# Reshaping a minibinder against a Streptomyces DUF3168 protein

The target, a DUF3168 domain-containing protein from Streptomyces: MRPVVRFPDVEALTLAHLRKVIPGFQGGPDVPQDLASRLPFTTVERNGGVTRWPALDQAVLALYVYGADRATAHDRLQEVLAHLHAMPGSAPLVSRTYTIAGAQFTPDPLTDGPRWYASVGVAVRPEKGIG

The starting minibinder, 94 residues long: SDDEILDILIDDFLENSGQPKAKFSDDQIIVILLYVIEFLKKMKKKKKKGKITKADKKRLERIPILLINIDKYLINKKIDKEKILKRLIDQINQ

The site runs across the target's N-terminal M1 to P3, its R52 to L56 segment, the P88 to R96 stretch and the tail from R125 onward. It mixes arginines with prolines and other small nonpolar surfaces. The binder met it mainly with helix 1, helix 2 and the loop between them.

The structures were modelled, and whether a mutation strengthened, weakened or preserved binding was decided by computation, not measurement. Each candidate was built from the best design so far, the incumbent, and compared with it. Mutations always refer to the binder.

## The connecting loop and the helices around it

The first candidate was Q19K+K23E, both in the loop. Q19 had grazed the target's P88 and G89, while K23 lay against P92 and hydrogen-bonded through its backbone to P92 and R125. The variant's predicted affinity increased, and it became the incumbent. K19 settled against G89, and E23 kept the old contacts. Closer packing or an acid near the target's arginines could explain the gain.

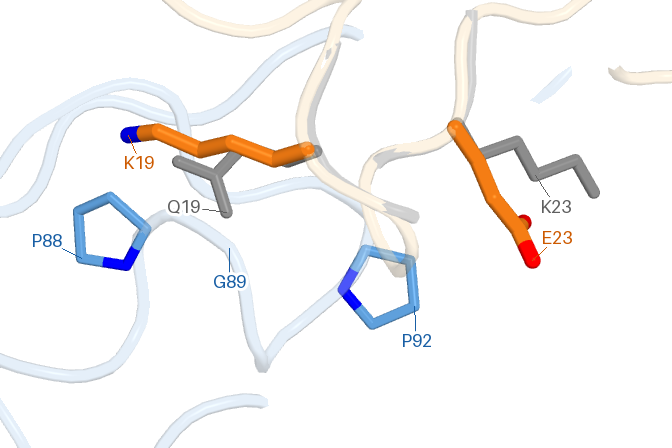
Q19K+K23E near the target's P88, G89 and P92, with old side chains in gray, new ones in orange and target residues in blue. These views use one predicted model apiece and draw its polar contacts as dashes; some don't hold up in repeat predictions, and the text doesn't count them.

Next came D11E+A22T. D11, on helix 1, had no stable contact, and the loop's A22 brushed the target's P92 and R125. The model reported greatly impaired binding. E11 formed a salt bridge to the target's R96, but the binder's E15 lost its own, and I8 slipped off the target's R52 and A55. T22 made only glancing contacts; its branched side chain may have distorted the loop.

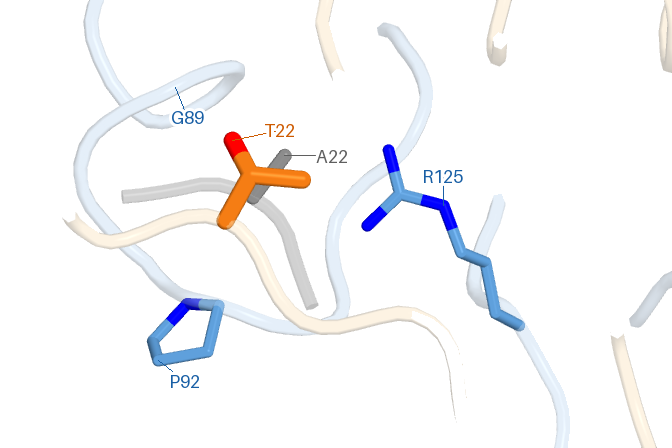
A22T beside the target's G89, P92 and R125.

D11E was then paired with Q91Y on helix 4, where the glutamine only just reached the target's M1. By the model's account, the pair likely enhanced binding, and both mutations were carried forward. E11 again reached R96, while Y91 spread over the target's M1, R2 and P3, a broad surface suited to an aromatic ring. Since D11E appeared in both candidates, A22T looked like the cause of the previous drop.

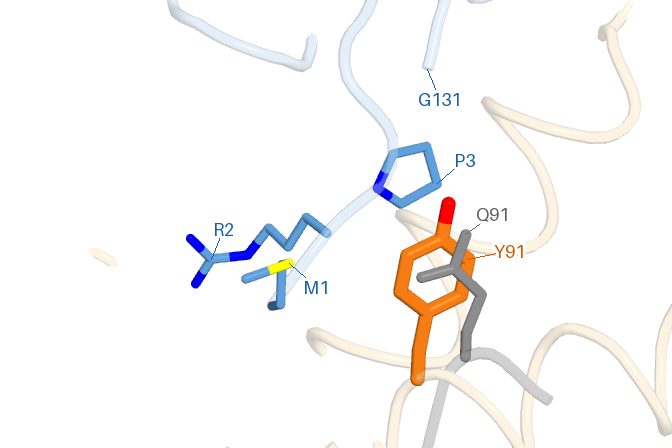
Q91Y with the target's M1, R2, P3 and G131.

A22V+E23D returned to the loop, where A22 skimmed the target's P92 and R125 and E23 bonded to both through its backbone. The model suggested that this left affinity far lower than before. D23 kept those bonds and added contact with the target's L93, but V22 gained nothing, and the binder's I8 again lost R52 and A55. The echo of A22T suggests that branching at position 22 displaces helix 1, although D23 may have contributed.

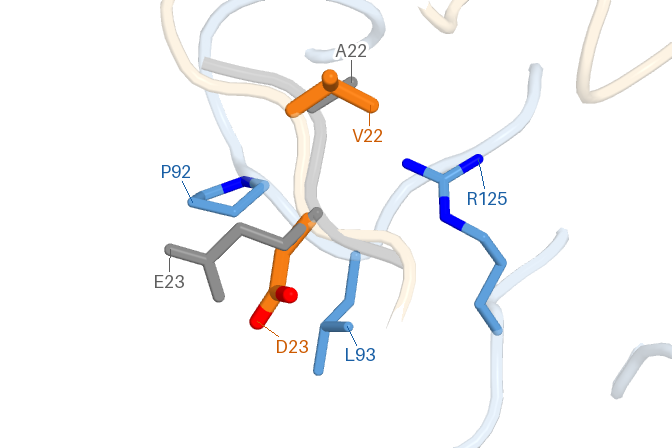
A22V+E23D near the target's P92, L93 and R125.

## Around the target's S95, R125 and L56

In D12S+F24L, both original residues rested against the target's R125. D12, on helix 1, also formed a salt bridge with it and a hydrogen bond to S95. In the prediction, the pair seemed to hurt binding badly. No reliable bound arrangement emerged, so there were no new contacts to read. Serine lacks the charge and leucine the flat ring, both natural partners for an arginine.

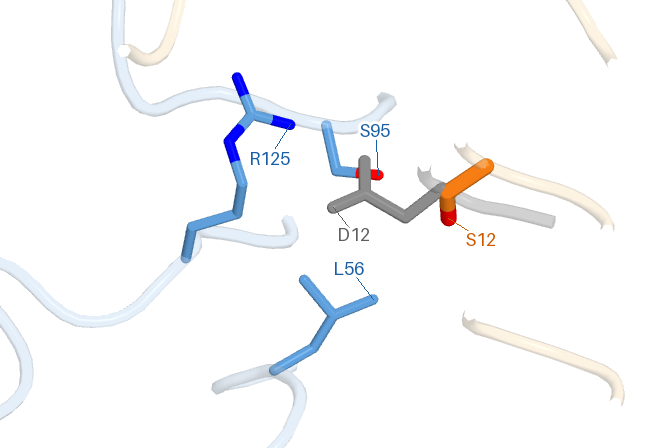
D12S, laid onto the earlier design's pose, with the target's L56, S95 and R125.

I8V+Y35M involved both main helices. I8 nestled among the target's R52, A55 and L56, while Y35 covered P54 and R2 and hydrogen-bonded to the latter. The computed verdict was a probable impairment, and a large one. V8 kept only a faint touch on L56, and M35 found no lasting partner. Valine was probably too short, and flexible methionine a poor substitute for a ring.

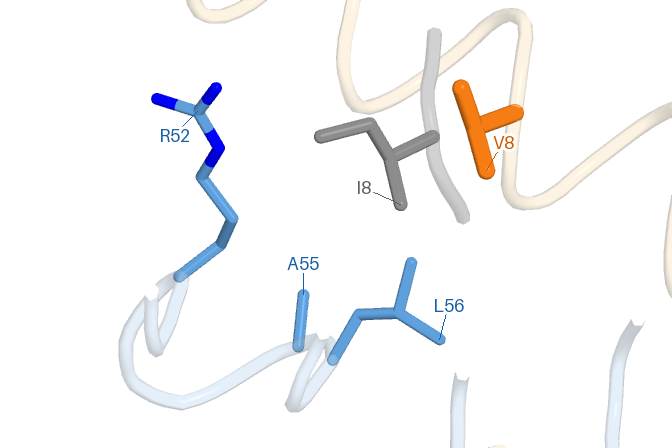
I8V facing the target's R52, A55 and L56.

N16Q+F24E changed the helix 1 asparagine that hydrogen-bonded to the target's S95, along with the phenylalanine on R125. The variant's predicted affinity decreased sharply, and the model could not place it with confidence. Glutamate might have paired with arginine, but perhaps the ring mattered more. The longer glutamine could also have spoiled the fit at S95.

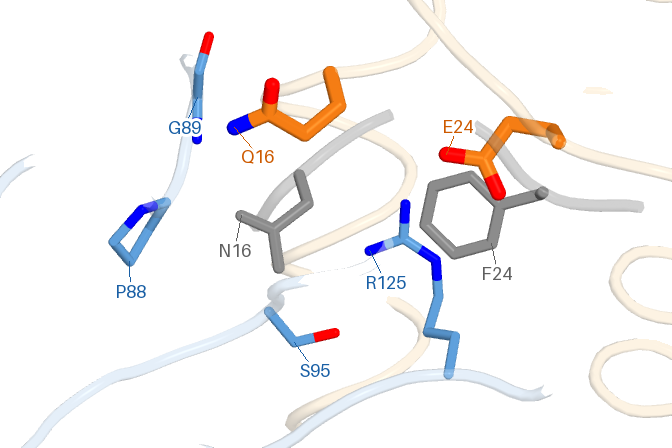
N16Q+F24E with the target's P88, G89, S95 and R125.

E23K+F24Y restored the original lysine at the loop position backbone-bonded to the target's P92 and R125, and added a hydroxyl to the ring on R125. Modelled binding came out essentially unaltered, so the incumbent stayed. K23 kept the backbone bonds. Y24 kept the packing and added a hydrogen bond to R125, while the binder's Q28 and Y35 lost hydrogen bonds elsewhere. Either ring, and either charge at 23, appeared acceptable, unless the effects cancelled.

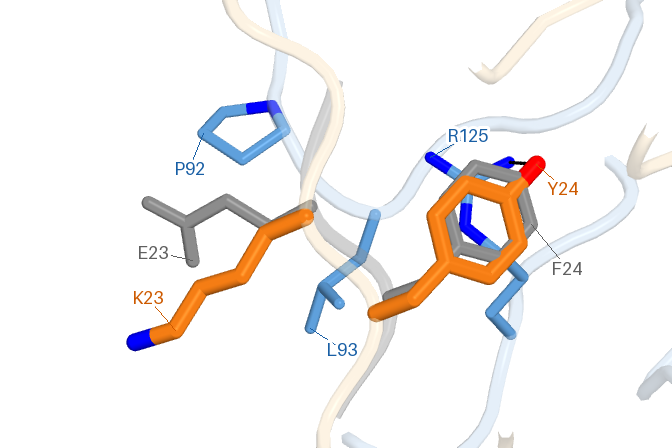
E23K+F24Y beside the target's P92, L93 and R125.

## Helix 2 and its neighbours

S25P+Q28L sat where the loop enters helix 2. S25 lightly touched the target's P126 and E127; Q28 leaned on P126 and hydrogen-bonded to the backbone of A55. According to the model, the pair likely enhanced binding, making this the new incumbent. P25 lay against the target's L93 and E127, and L28 against R125 and P126. Added nonpolar contact, and perhaps a stiffer helix entrance, apparently outweighed the lost hydrogen bond and some lost packing at the target's N-terminus.

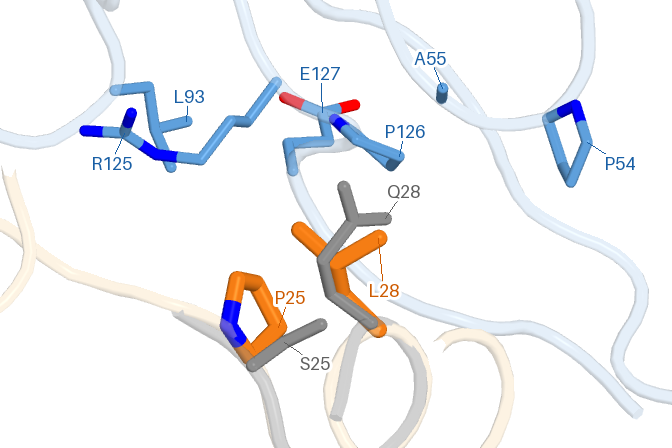
S25P+Q28L among the target's P54, A55, L93, R125, P126 and E127.

L28M+Y35F altered that leucine on the target's R125 and P126, plus the tyrosine now resting only on P54. The model put affinity lower than before. M28 kept the same partners, and F35 held P54 while adding R2, so the contacts do not explain the decline.

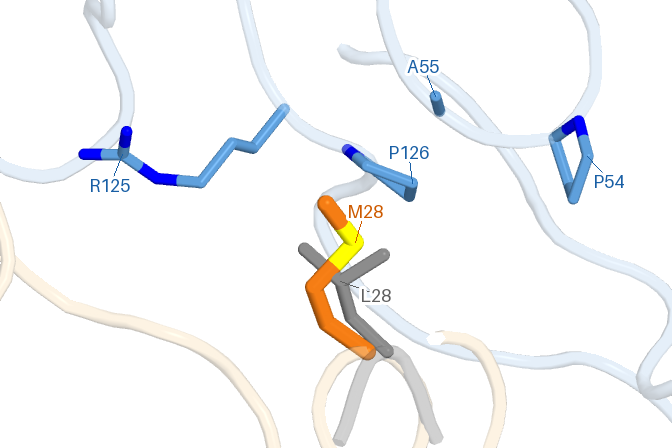
L28M with the target's P54, A55, R125 and P126.

I8P+Y35L revisited the isoleucine spanning the target's R52, A55 and L56 and the tyrosine on P54. This seemed to hurt predicted binding. P8 held only L56, and L35 left P54, merely grazing R2. As with I8V+Y35M, smaller side chains probably left these surfaces uncovered, and proline may also have strained helix 1.

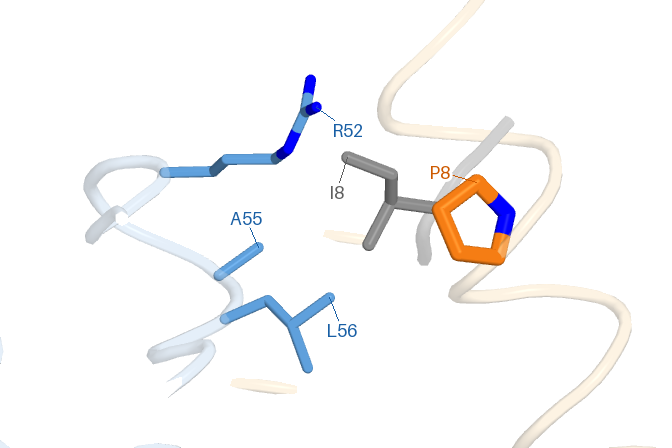
I8P facing the target's R52, A55 and L56.

## Along the loop's edge

The next candidate was K21R+L28Q. The loop's K21 lay on the target's S90, near the like-charged K20, and L28 covered R125 and P126. The calculation pointed to a probable, severe impairment, with no trustworthy docked structure. Earlier incumbents had docked with Q28, which casts suspicion on the bulkier arginine, though glutamine might fit differently beside P25.

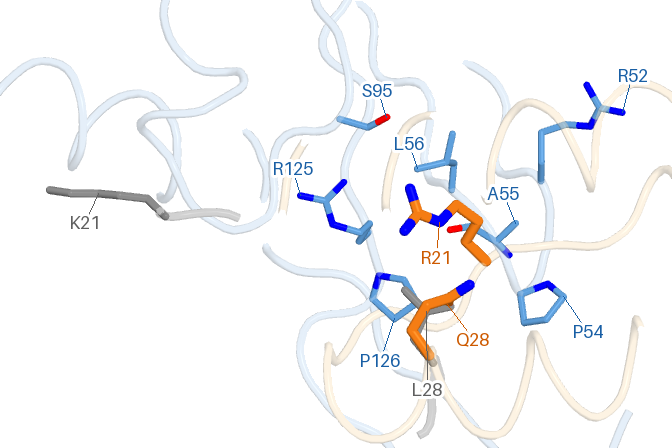
K21R+L28Q, laid onto the earlier design's pose, with the target's R52, P54, A55, L56, S95, R125 and P126.

F24D+P25A replaced the ring on the target's R125 and the proline on L93 and E127. Computed affinity decreased steeply, and again the binding position was unresolved. Every candidate that removed the ring at 24 had ended this way, whereas tyrosine was tolerated. That argues for an aromatic residue, although each carried a second mutation.

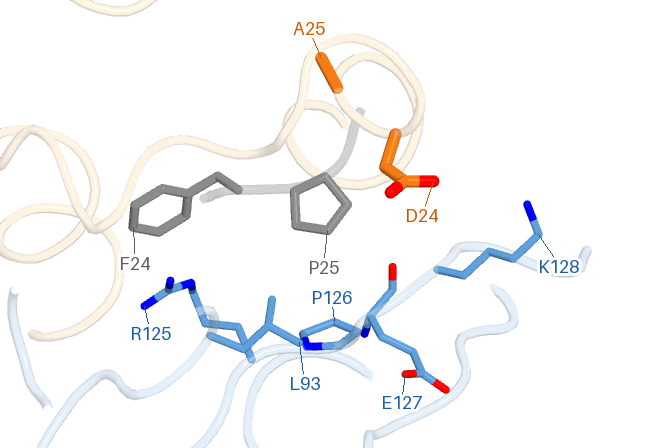
F24D+P25A near the target's L93, R125, P126, E127 and K128.

## Helix 1 and the target's N-terminus

D12E+Y91D lengthened the acid that linked the target's S95 and R125, and replaced the tyrosine that covered R2 and P3 and hydrogen-bonded to the backbone of G131. The model returned heavily impaired binding. E12 kept S95 and touched L56, but swapped its salt bridge from R125 to R96. D91 retained only R2. Aspartate's exact reach at 12 and the ring's breadth at 91 may both have mattered.

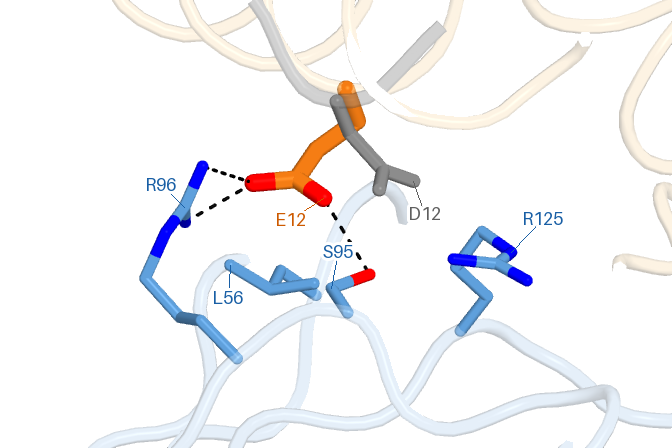
D12E among the target's L56, S95, R96 and R125.

In N16K+K19Y, the outgoing asparagine bonded to the backbone of the target's S95, and the outgoing lysine rested on G89. Going by the model, the pair likely diminished binding. K16 preserved the hydrogen bond but brought a positive charge near the target's R96. Repulsion plausibly outweighed Y19's wider contact with P88 and G89.

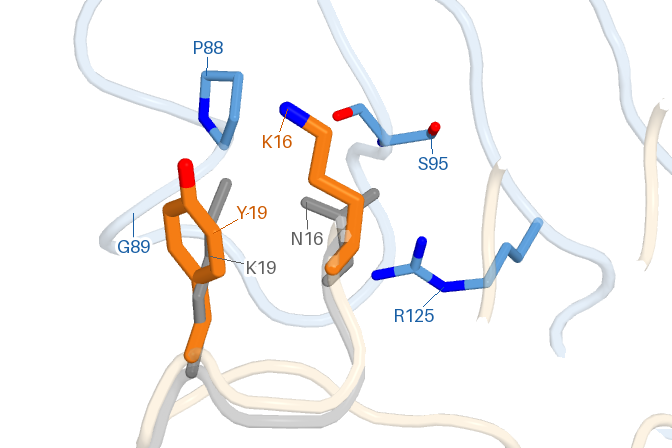
N16K+K19Y with the target's P88, G89, S95 and R125.

Y35L+Y91Q exchanged the tyrosine on the target's P54 and the one touching R2, P3 and G131. The model suggested weaker affinity than the incumbent's. L35 shifted to the target's M1, and Q91 kept only R2. Neither covered the proline its predecessor had, which probably contributed to the loss.

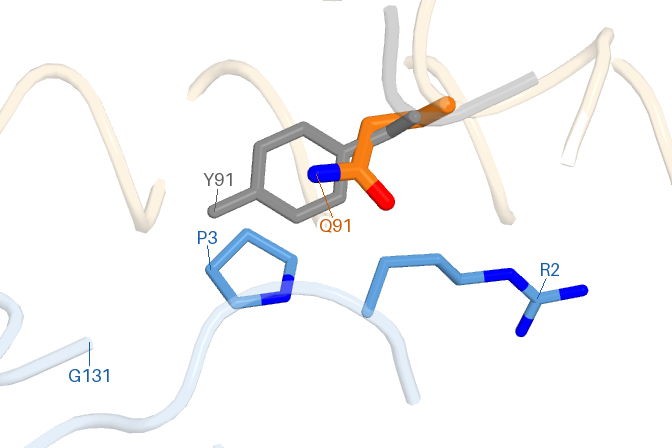
Y91Q beside the target's R2, P3 and G131.

## What the target wants

The best design overall was the S25P+Q28L candidate, carrying D11E+Q19K+K23E+S25P+Q28L+Q91Y. It was predicted to bind far better than the start, with a confidently modelled interface.

Its sequence: SDDEILDILIEDFLENSGKPKAEFPDDLIIVILLYVIEFLKKMKKKKKKGKITKADKKRLERIPILLINIDKYLINKKIDKEKILKRLIDYINQ

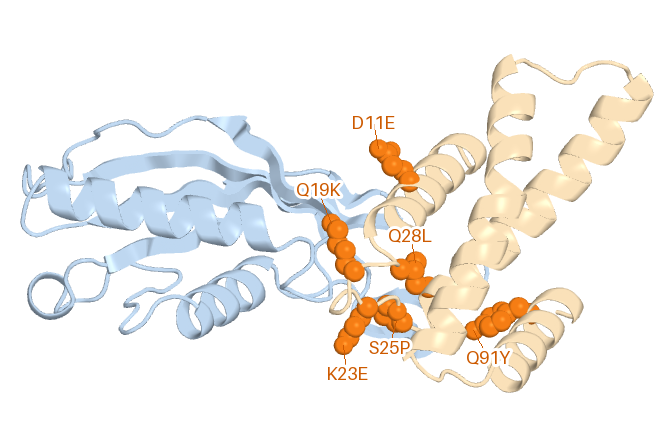
The final complex, with the target in pale blue, the binder in pale orange and side chains that differ from the start as orange spheres.

Because mutations came in pairs, individual preferences remain inferences. On helix 1, the predictions favor a full-sized isoleucine at 8 against the target's R52, A55 and L56, aspartate at 12 between S95 and R125, and asparagine at 16 beside S95. E15 supplied the salt bridge to the target's R96, while E11's did not persist in the final model.

In the loop, they favor lysines at 19 and 21, a small alanine at 22 and an aromatic ring at 24 against the target's R125. Position 23 works largely through its backbone. Beyond that, they favor nonpolar cover: proline at 25 on the target's L93, leucine at 28 on P126, and tyrosines at 35 on P54 and at 91 on R2 and P3.

The changes to avoid, by these predictions, are branching at 22, shrinking 8, altering the length or charge of 12, placing positive charge near the target's R96, and giving up the rings at 24, 35 or 91.